Scientist: This site on a bacterial ketosteroid isomerase-like protein poses a double chemical problem: its strands carry nonpolar side chains, yet they also present charges and backbone groups that need partners once water is displaced.

The target sequence is: MEWFGGYSMILHSADNLIIHKSTKPGVIILEYEVHGVVHTTNKLYDNRFCSIITIKDRKIIHWRDYMDSLAVVLATS

The starting minibinder is: QEAERLEESIYQRRFARNLLEIMVEFKTIVQKALSSMSPEEARAFRRELAARGFALPPPPGPPGPTSFSITIDIDVDNKEDMAEAVREIAKAV

Predicted complex (target, then binder):
């Protein structure tokens, strides 16, 4: 499992949230940072995300992430 | 003053913060469950989550963005219930 499952990563906080509206009803864009630790390597993990999220009836019905995959590689190696 | 008002309304800011907390908690619970699984178990877990509206992103493929088809209730009190639901699904696989 390449993206998270093989690394025992624990996220402990998220901050620097920026909210963007879009012209498409129900779609918002969130920029934010996440912070945690990878227990298998004992390294800090810090990443930046851009999440495009479609909301309907108070539910997330679609969620797309863009993030820095190099940050994952560095924290897990 | 009110450069901050250009970036948010009271409702949107509060909603977005709650949403971010739910998203991070969901990722954490799922990652913890997956870290104790074999590859075969993880595939079954992903199928079962998807069947119940918690589709995980596919395993890494060609370089590019990660997307989810996911149904998550955004109630503030859902965090522990969500964790329990994920753990119950993990037991079913």
């Amino acid at each position: 499992m390449e993206w998270f499952g093989g690394y025992s990563m624990i996220l402990h906080s998220a901050d620097n949230l920026i909210i963007h509206k879009s012209t498409k009803p129900g779609v918002i864009i969130l920029e934010y940072e996440v912070h945690g630790v990878v227990h298998t390597t004992n390294k800090l993990y810090d990443n930046r995300f851009c999440s495009i999220i479609t909301i309907k009836d108070r539910k997330i019905i679609h969620w797309r992430d863009y993030m820095d995959s190099l940050a994952v590689v560095l924290a897990t190696s | 003053q009110e450069a901050e008002r250009l970036e948010e309304s009271i409702y949107q800011r509060r909603f977005a913060r709650n949403l971010l907390e739910i998203m991070v908690e969901f990722k954490t619970i799922v990652q913890k469950a997956l870290s104790s699984m074999s590859p075969e178990e993880a595939r079954a877990f992903r199928r079962e989550l998807a069947a119940r509206g918690f589709a995980l992103p596919p395993p890494p493929g060609p370089p590019g963005p990660t997307s989810f088809s996911i149904t998550i209730d955004i109630d503030v009190d859902n965090k522990e219930d969500m964790a329990e639901a994920v753990r119950e699904i993990a037991k079913a696989v």

How do the two meet?

Colleague: The binder's first helix lies across target Ile19, Tyr32, Ile53 and Trp63, while its first strand and flanking loops follow the target from Arg58 to Tyr66. All structures and binding effects here come from computation, with nothing measured. Residues are the binder's unless I assign them to the target.

Scientist: What happens in the opening round, with L19M and K27F in the first helix?

Colleague: The pair is predicted to weaken binding greatly. Leu19 starts against target Leu30, Ile53 and Ile60, and Lys27 lies on target Trp63 while forming a salt bridge with target Asp65. Phenylalanine cannot supply that charge, a plausible cost, but the variant has no reliable placement to inspect.

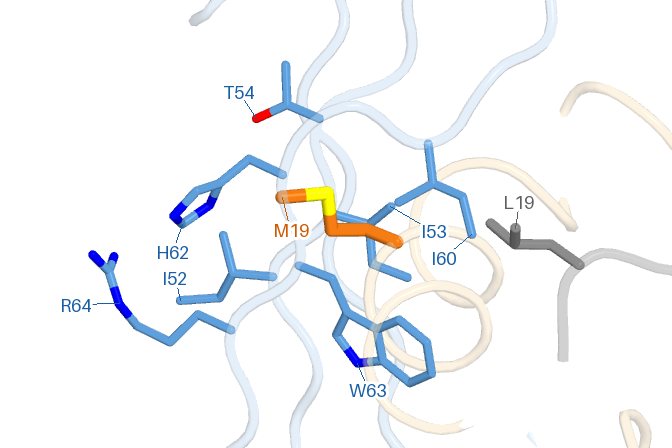
L19M is overlaid on the earlier pose near target Ile53, Ile60 and Trp63, with the old side chain gray, the new one orange and target residues blue. Dashes in these pictures mark polar contacts in a single prediction; the discussion ignores those that don't recur across predictions.

Scientist: And V24Y in the helix, with T66L just before the strand?

Colleague: That is inferior to the start by the score. Val24 only grazes target Leu11 and Ala14, and Thr66 makes a backbone hydrogen bond with target Asp65. Tyrosine may be too bulky, though the new arrangement is too uncertain to tell.

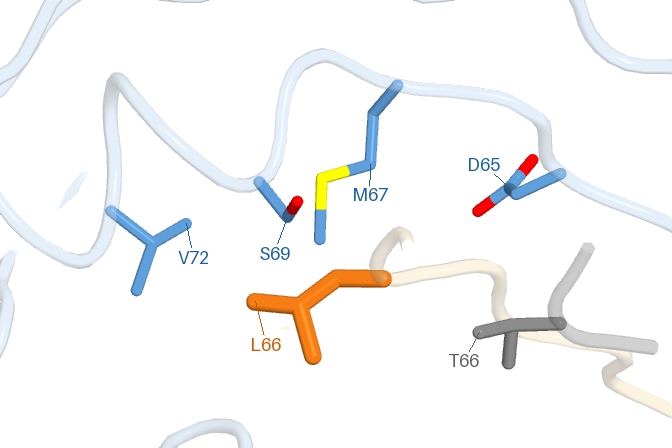
T66L is overlaid on the earlier pose near target Asp65, Met67, Ser69 and Val72.

Scientist: What about two loop mutations, P57Q and I72D?

Colleague: They are computed to be strongly unfavorable. Pro57 hardly reaches target Trp3, but Ile72 meets target Ile60 through both packing and a backbone hydrogen bond. No dependable pose emerges; I suspect aspartate is costly to strip of water beside a nonpolar partner.

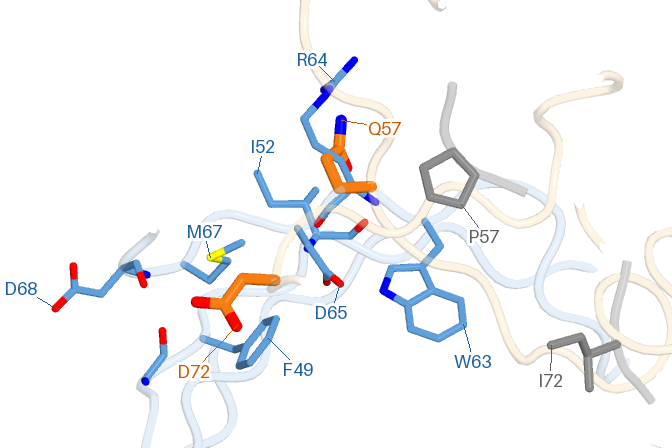
I72D and P57Q are overlaid on the earlier pose, with target Phe49, Trp63 and Asp65 among the residues drawn.

Scientist: Suppose P57R comes with F68R in the strand?

Colleague: Predicted binding weakens sharply, and the variant cannot be placed with confidence. Phe68 originally rests on target Trp63 and bonds to its backbone. Arginine could keep a backbone bond, but probably substitutes poorly for the aromatic ring.

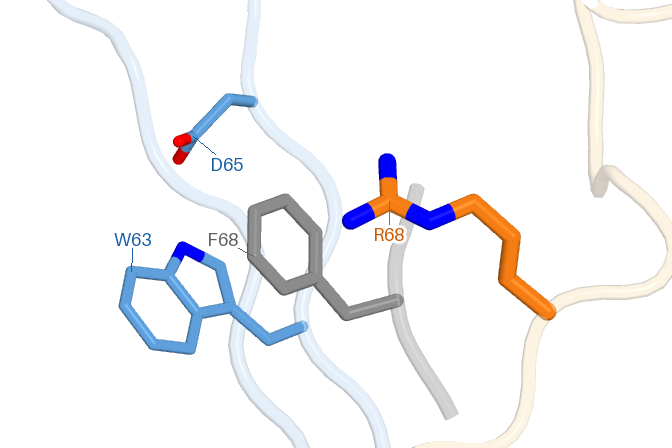
F68R is overlaid on the earlier pose beside target Trp63 and Asp65.

Scientist: How do E7M and Y11R in the helix fare with S69E in the strand?

Colleague: This design is superior by the score, so all three mutations enter the running best. Positions 7 and 11 have no steady target contact before or after. Ser69 only brushes target Ile61 and His62, whereas Glu69 packs against and hydrogen-bonds to target His62 and forms a salt bridge with target Arg64. That charge pairing is a likely contributor, although it is not isolated. The backbone pairing also shifts: Thr66 moves from target Asp65 to Met67, and Phe68 from target Trp63 to Asp65.

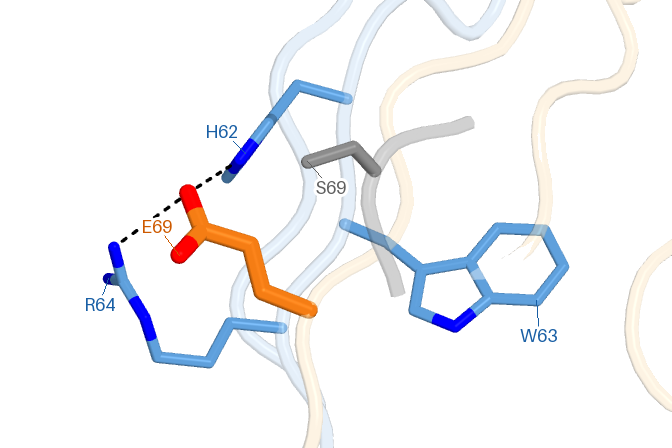
S69E is shown near target His62, Trp63 and Arg64, with the old binder overlaid on the new pose.

Scientist: From there, what do F26Y in the helix and E69M and I70L in the strand do?

Colleague: Together they are computed to be unfavorable. Tyr26 touches target Trp63 as phenylalanine does. Met69 stays against target His62 but loses the hydrogen bond and the salt bridge to target Arg64. Leu70 keeps target Trp63 and gives up target Phe4. The lost polar interactions could explain the decline.

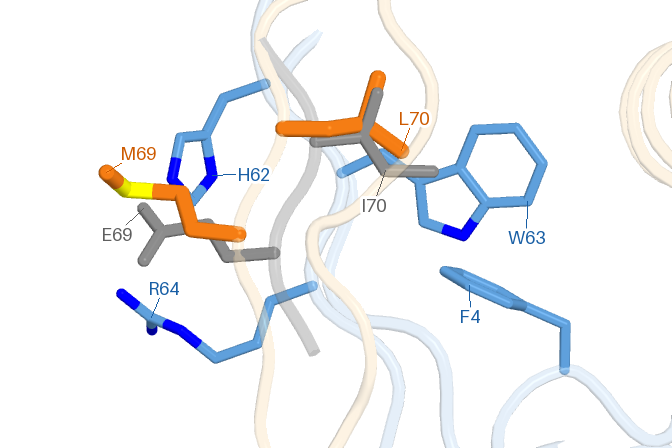
I70L and E69M appear with target Phe4, His62, Trp63 and Arg64.

Scientist: What of L20M and F26N in the helix, plus F68Q?

Colleague: By the score, that is far inferior. In the running best, Leu20 sits against target Ala14, Leu17 and Tyr32, Phe26 against target Trp63, and Phe68 against target Trp3, Phe4 and Asp65. Exchanging two rings for polar amides presumably removes much nonpolar packing, though there is no trustworthy pose to confirm it.

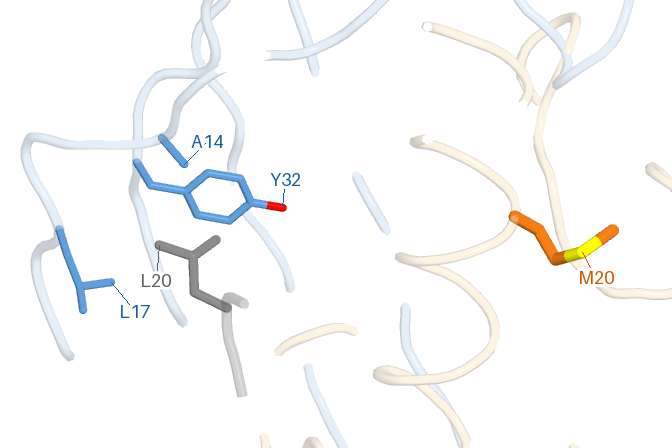
L20M is overlaid on the earlier pose among target Ala14, Leu17 and Tyr32.

Scientist: And I70V in the strand, with I74V in the following loop?

Colleague: These are predicted to weaken binding. Each side chain loses one carbon while keeping its backbone bond, to target Trp63 and Ile60 respectively. Val70 no longer reaches target Phe4, while Leu34 and Leu56 gain contact with target Trp3. These mixed changes do not clearly explain the result.

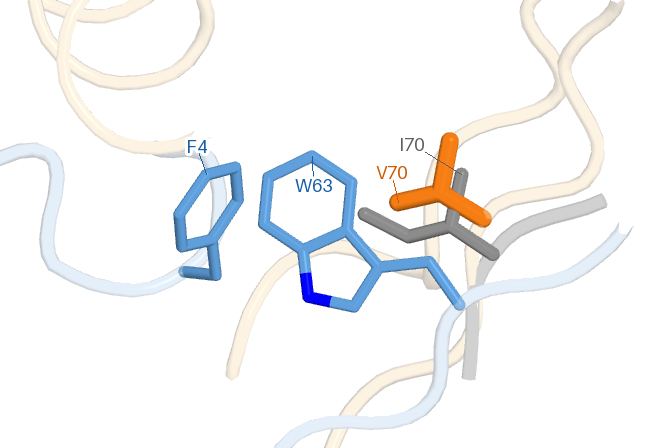
I70V appears beside target Phe4 and Trp63.

Scientist: How about F15L in the helix, P58Y in a loop and F68Y?

Colleague: The combination is inferior by the score. Leu15 loses the contact that Phe15 makes with target Ile55, which may be the cost. Position 58 has no steady partner either way, and Tyr68 retains the contacts of Phe68, although its added hydroxyl could carry a penalty too.

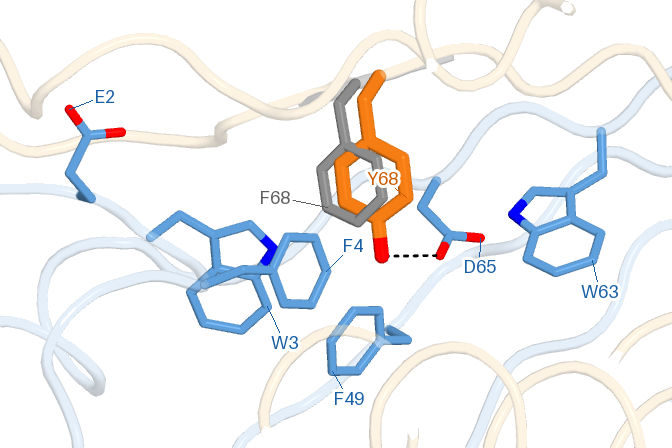
F68Y is shown with target Trp3, Phe4, Phe49 and Asp65.

Scientist: What comes of I70E with the loop mutations G64P and D77N?

Colleague: They are computed to be highly unfavorable, with no convincing pose. Gly64 scarcely meets target Ser69, Ile70 lies against target Phe4 and Trp63, and Asp77 pairs with target Arg58. A charge beside aromatic rings, a lost salt bridge and a stiffer loop are all possible causes.

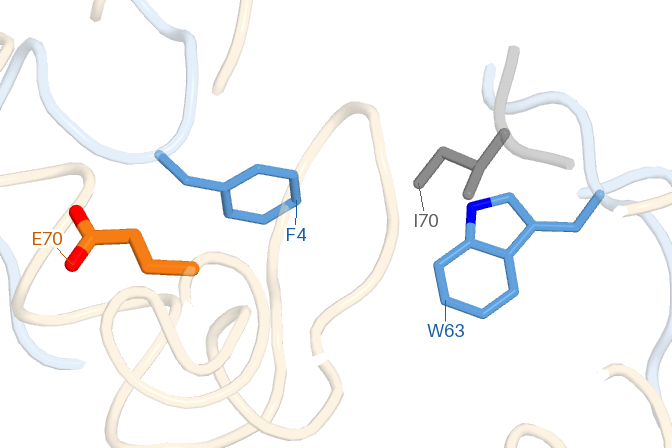
I70E is overlaid on the earlier pose beside target Phe4 and Trp63.

Scientist: What about Q31L in the helix and S67P in the strand?

Colleague: Binding is predicted to weaken. Gln31 touches target Phe4 and Met9 and hydrogen-bonds to the backbone of target Tyr7. Leu31 contacts target Met9 and Leu11, but its side chain cannot make that bond. Pro67 keeps target Tyr66 and adds target Arg64, yet neighboring Thr66 loses its backbone bond to target Met67. The new contacts apparently fail to compensate.

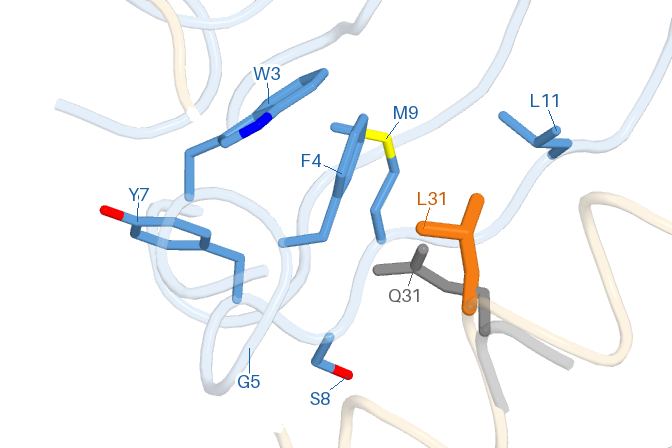
Q31L appears with target Phe4, Tyr7, Met9 and Leu11.

Scientist: And Q31F, E69R and D77E together?

Colleague: That round is computed to be unfavorable. Phe31 lies on target Gly6 and Tyr7 without glutamine's hydrogen bond. Arg69 still touches target His62 but cannot form a salt bridge with the likewise positive target Arg64. Glu77 loses the bridge to target Arg58 despite keeping its charge, suggesting that geometry matters too.

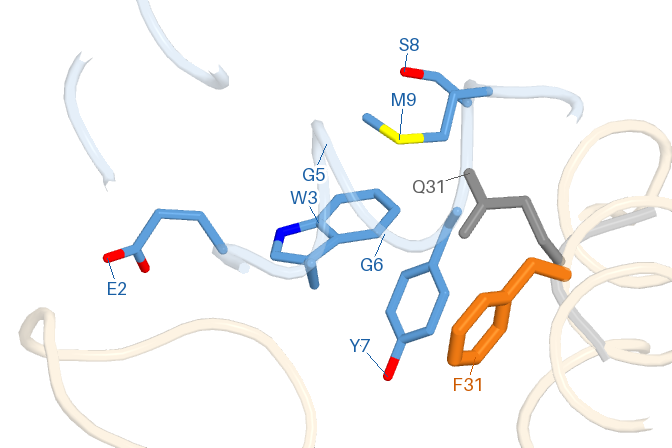
Q31F is shown near target Gly6, Tyr7 and Met9.

Scientist: How does Q31Y do with the loop mutation P60M?

Colleague: It is inferior to the running best by the score. Tyr31 merely skims target Tyr7, and Met60 has only glancing contact with target Trp3, where proline packs. All three replacements of Gln31 lose its hydrogen bond, which hints at its value, but each comes with other mutations.

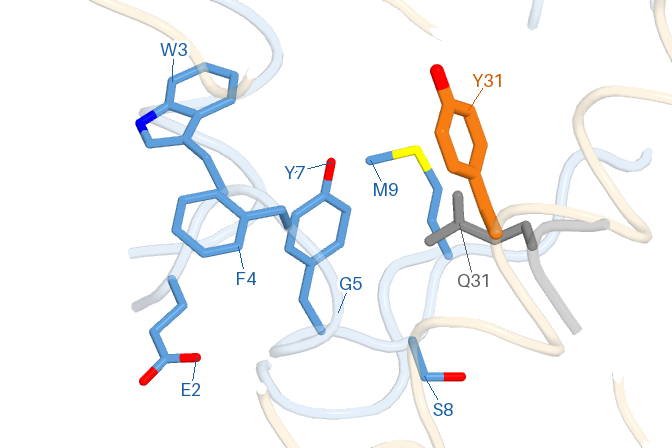
Q31Y appears near target Trp3, Phe4, Tyr7 and Met9.

Scientist: What follows from E69K, with D73N in the loop after the strand?

Colleague: A large weakening of binding is predicted, and the placement becomes uncertain. Asp73 only brushes target Lys59 and Ile60. Lysine at 69 reverses the charge that pairs with target Arg64, so lost attraction, perhaps with repulsion, is a reasonable inference.

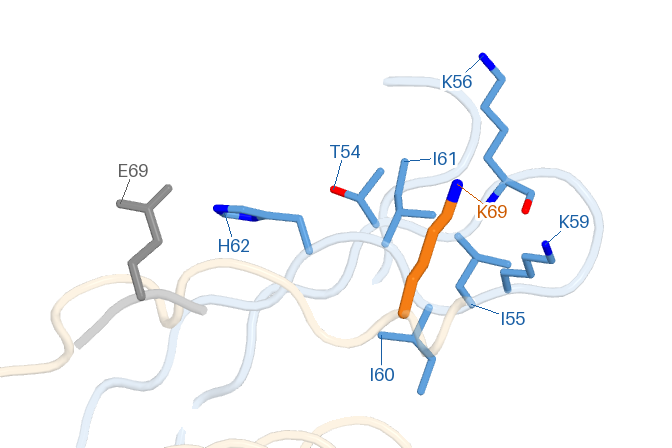
E69K is overlaid on the earlier pose, with target Lys59, Ile60, Ile61 and His62 drawn.

Scientist: What about G64M in the loop before the strand, with I70V?

Colleague: This pair is predicted to strengthen binding greatly, and both join the running best. Where Gly64 hardly reaches target Ser69, Met64 settles against Ser69, Val72 and Val73 on a target helix. Val70 keeps its packing and backbone bond with target Trp63 but loses target Phe4. Elsewhere, Ile22 gains target Ile60 and Leu19 loses target Ile28. Methionine's flexible, nonpolar chain suits the two valines and plausibly drives the gain, since I70V also occurs in an unfavorable pair. Still, neither mutation is tested alone.

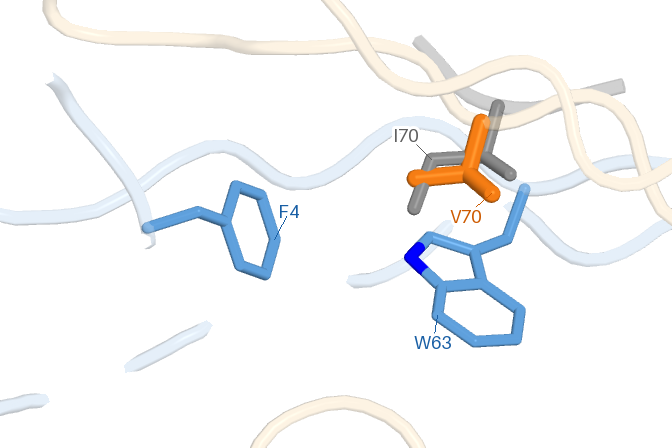
I70V is shown with target Phe4 and Trp63.

Scientist: On that design, how do R13Q in the helix and D75P in a loop fare?

Colleague: They are far inferior by the score. Gln13 keeps contact with target Ile19 but loses arginine's hydrogen bond to the backbone of target Leu17. Position 75 only grazes target Arg58 and Lys59 in either form. Glutamine's shorter reach or proline's backbone constraint might be responsible.

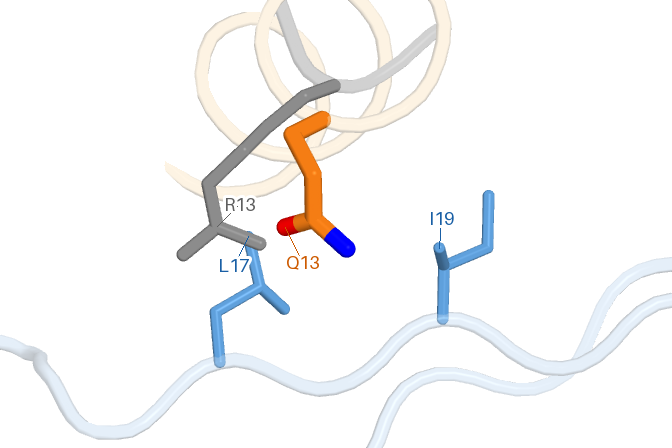
R13Q appears beside target Leu17 and Ile19.

Scientist: And P60Q with E69P?

Colleague: The result is computed to be very unfavorable. Pro60 rests on target Glu2 and Trp3, whereas Gln60 just brushes the former. Pro69 loses target His62 and Arg64, salt bridge included. The pose shifts, and Thr66 loses its bond to target Met67. Proline lacks an amide hydrogen and restricts the backbone, so it may also distort the strand.

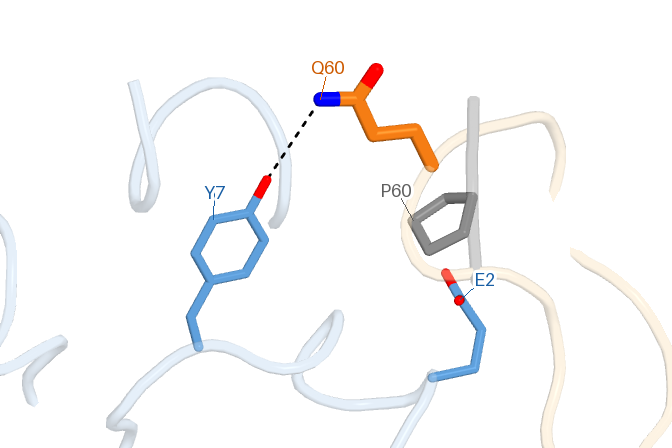
P60Q is shown near target Glu2 and Tyr7, with the old binder overlaid on the new pose.

Scientist: What do K27D and V30I in the helix give with T66E?

Colleague: They are predicted to weaken binding severely. Lys27 lies against target Phe4 and Trp63 and pairs with target Asp65, Val30 touches target Phe4, and Thr66 bonds to the backbone of target Met67. The variant has no reliable pose, but replacing a salt bridge with two nearby acids is a likely problem.

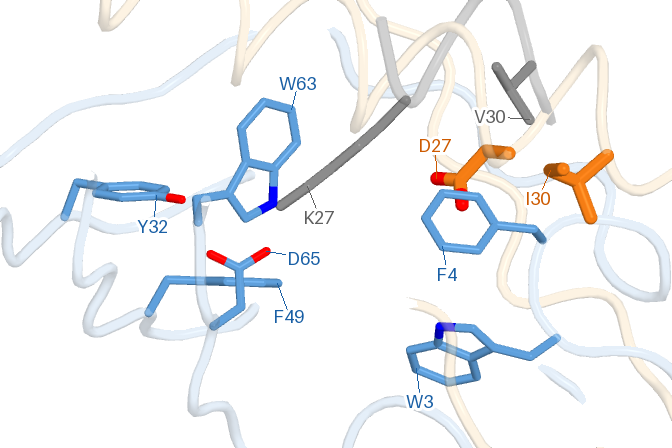
K27D and V30I are overlaid on the earlier pose near target Phe4, Trp63 and Asp65.

Scientist: Which design is best overall?

Colleague: The one carrying E7M, Y11R, G64M, S69E and I70V. It is far superior to the start by the score, and its interface is predicted with confidence.

Its sequence is: QEAERLMESIRQRRFARNLLEIMVEFKTIVQKALSSMSPEEARAFRRELAARGFALPPPPGPPMPTSFEVTIDIDVDNKEDMAEAVREIAKAV

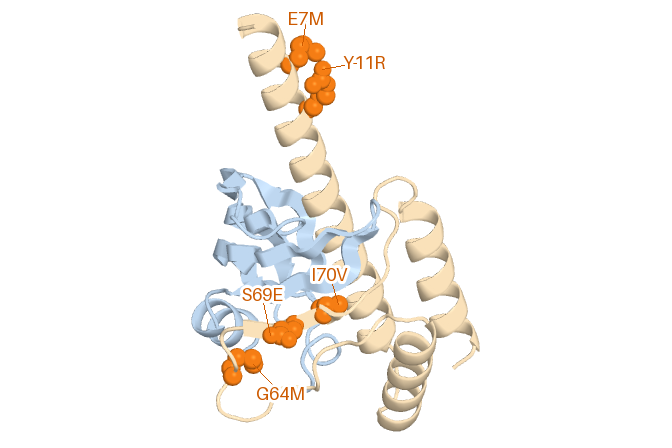
The whole final complex shows the target in pale blue and the binder in pale orange, with side chains that differ from the start as orange spheres.

Scientist: So what does this target want from a binder?

Colleague: The predictions favor a nonpolar helix face, with Phe15, Leu19, Leu20, Met23 and Phe26 covering target Tyr32, Ile53, Ile55, Ile60 and Trp63. Beside it they favor a strand paired with the target's backbone, carrying phenylalanine at 68 and branched nonpolar residues at 70 and nearby 72. In the preceding loop, they favor Pro60 against target Trp3 and methionine at 64 reaching target Val72 and Val73.

Around that packing, the favored design matches charges: Lys27 with target Asp65, Glu69 with target Arg64, Asp73 with target Lys59 and Asp77 with target Arg58. Arg13 adds a hydrogen bond to the target's backbone. Because the mutations come in groups, each preference is an inference, but the predictions argue against charged or amide side chains at 26, 68, 70 and 72, proline within the strand, and removing or reversing the charges at 27 and 69.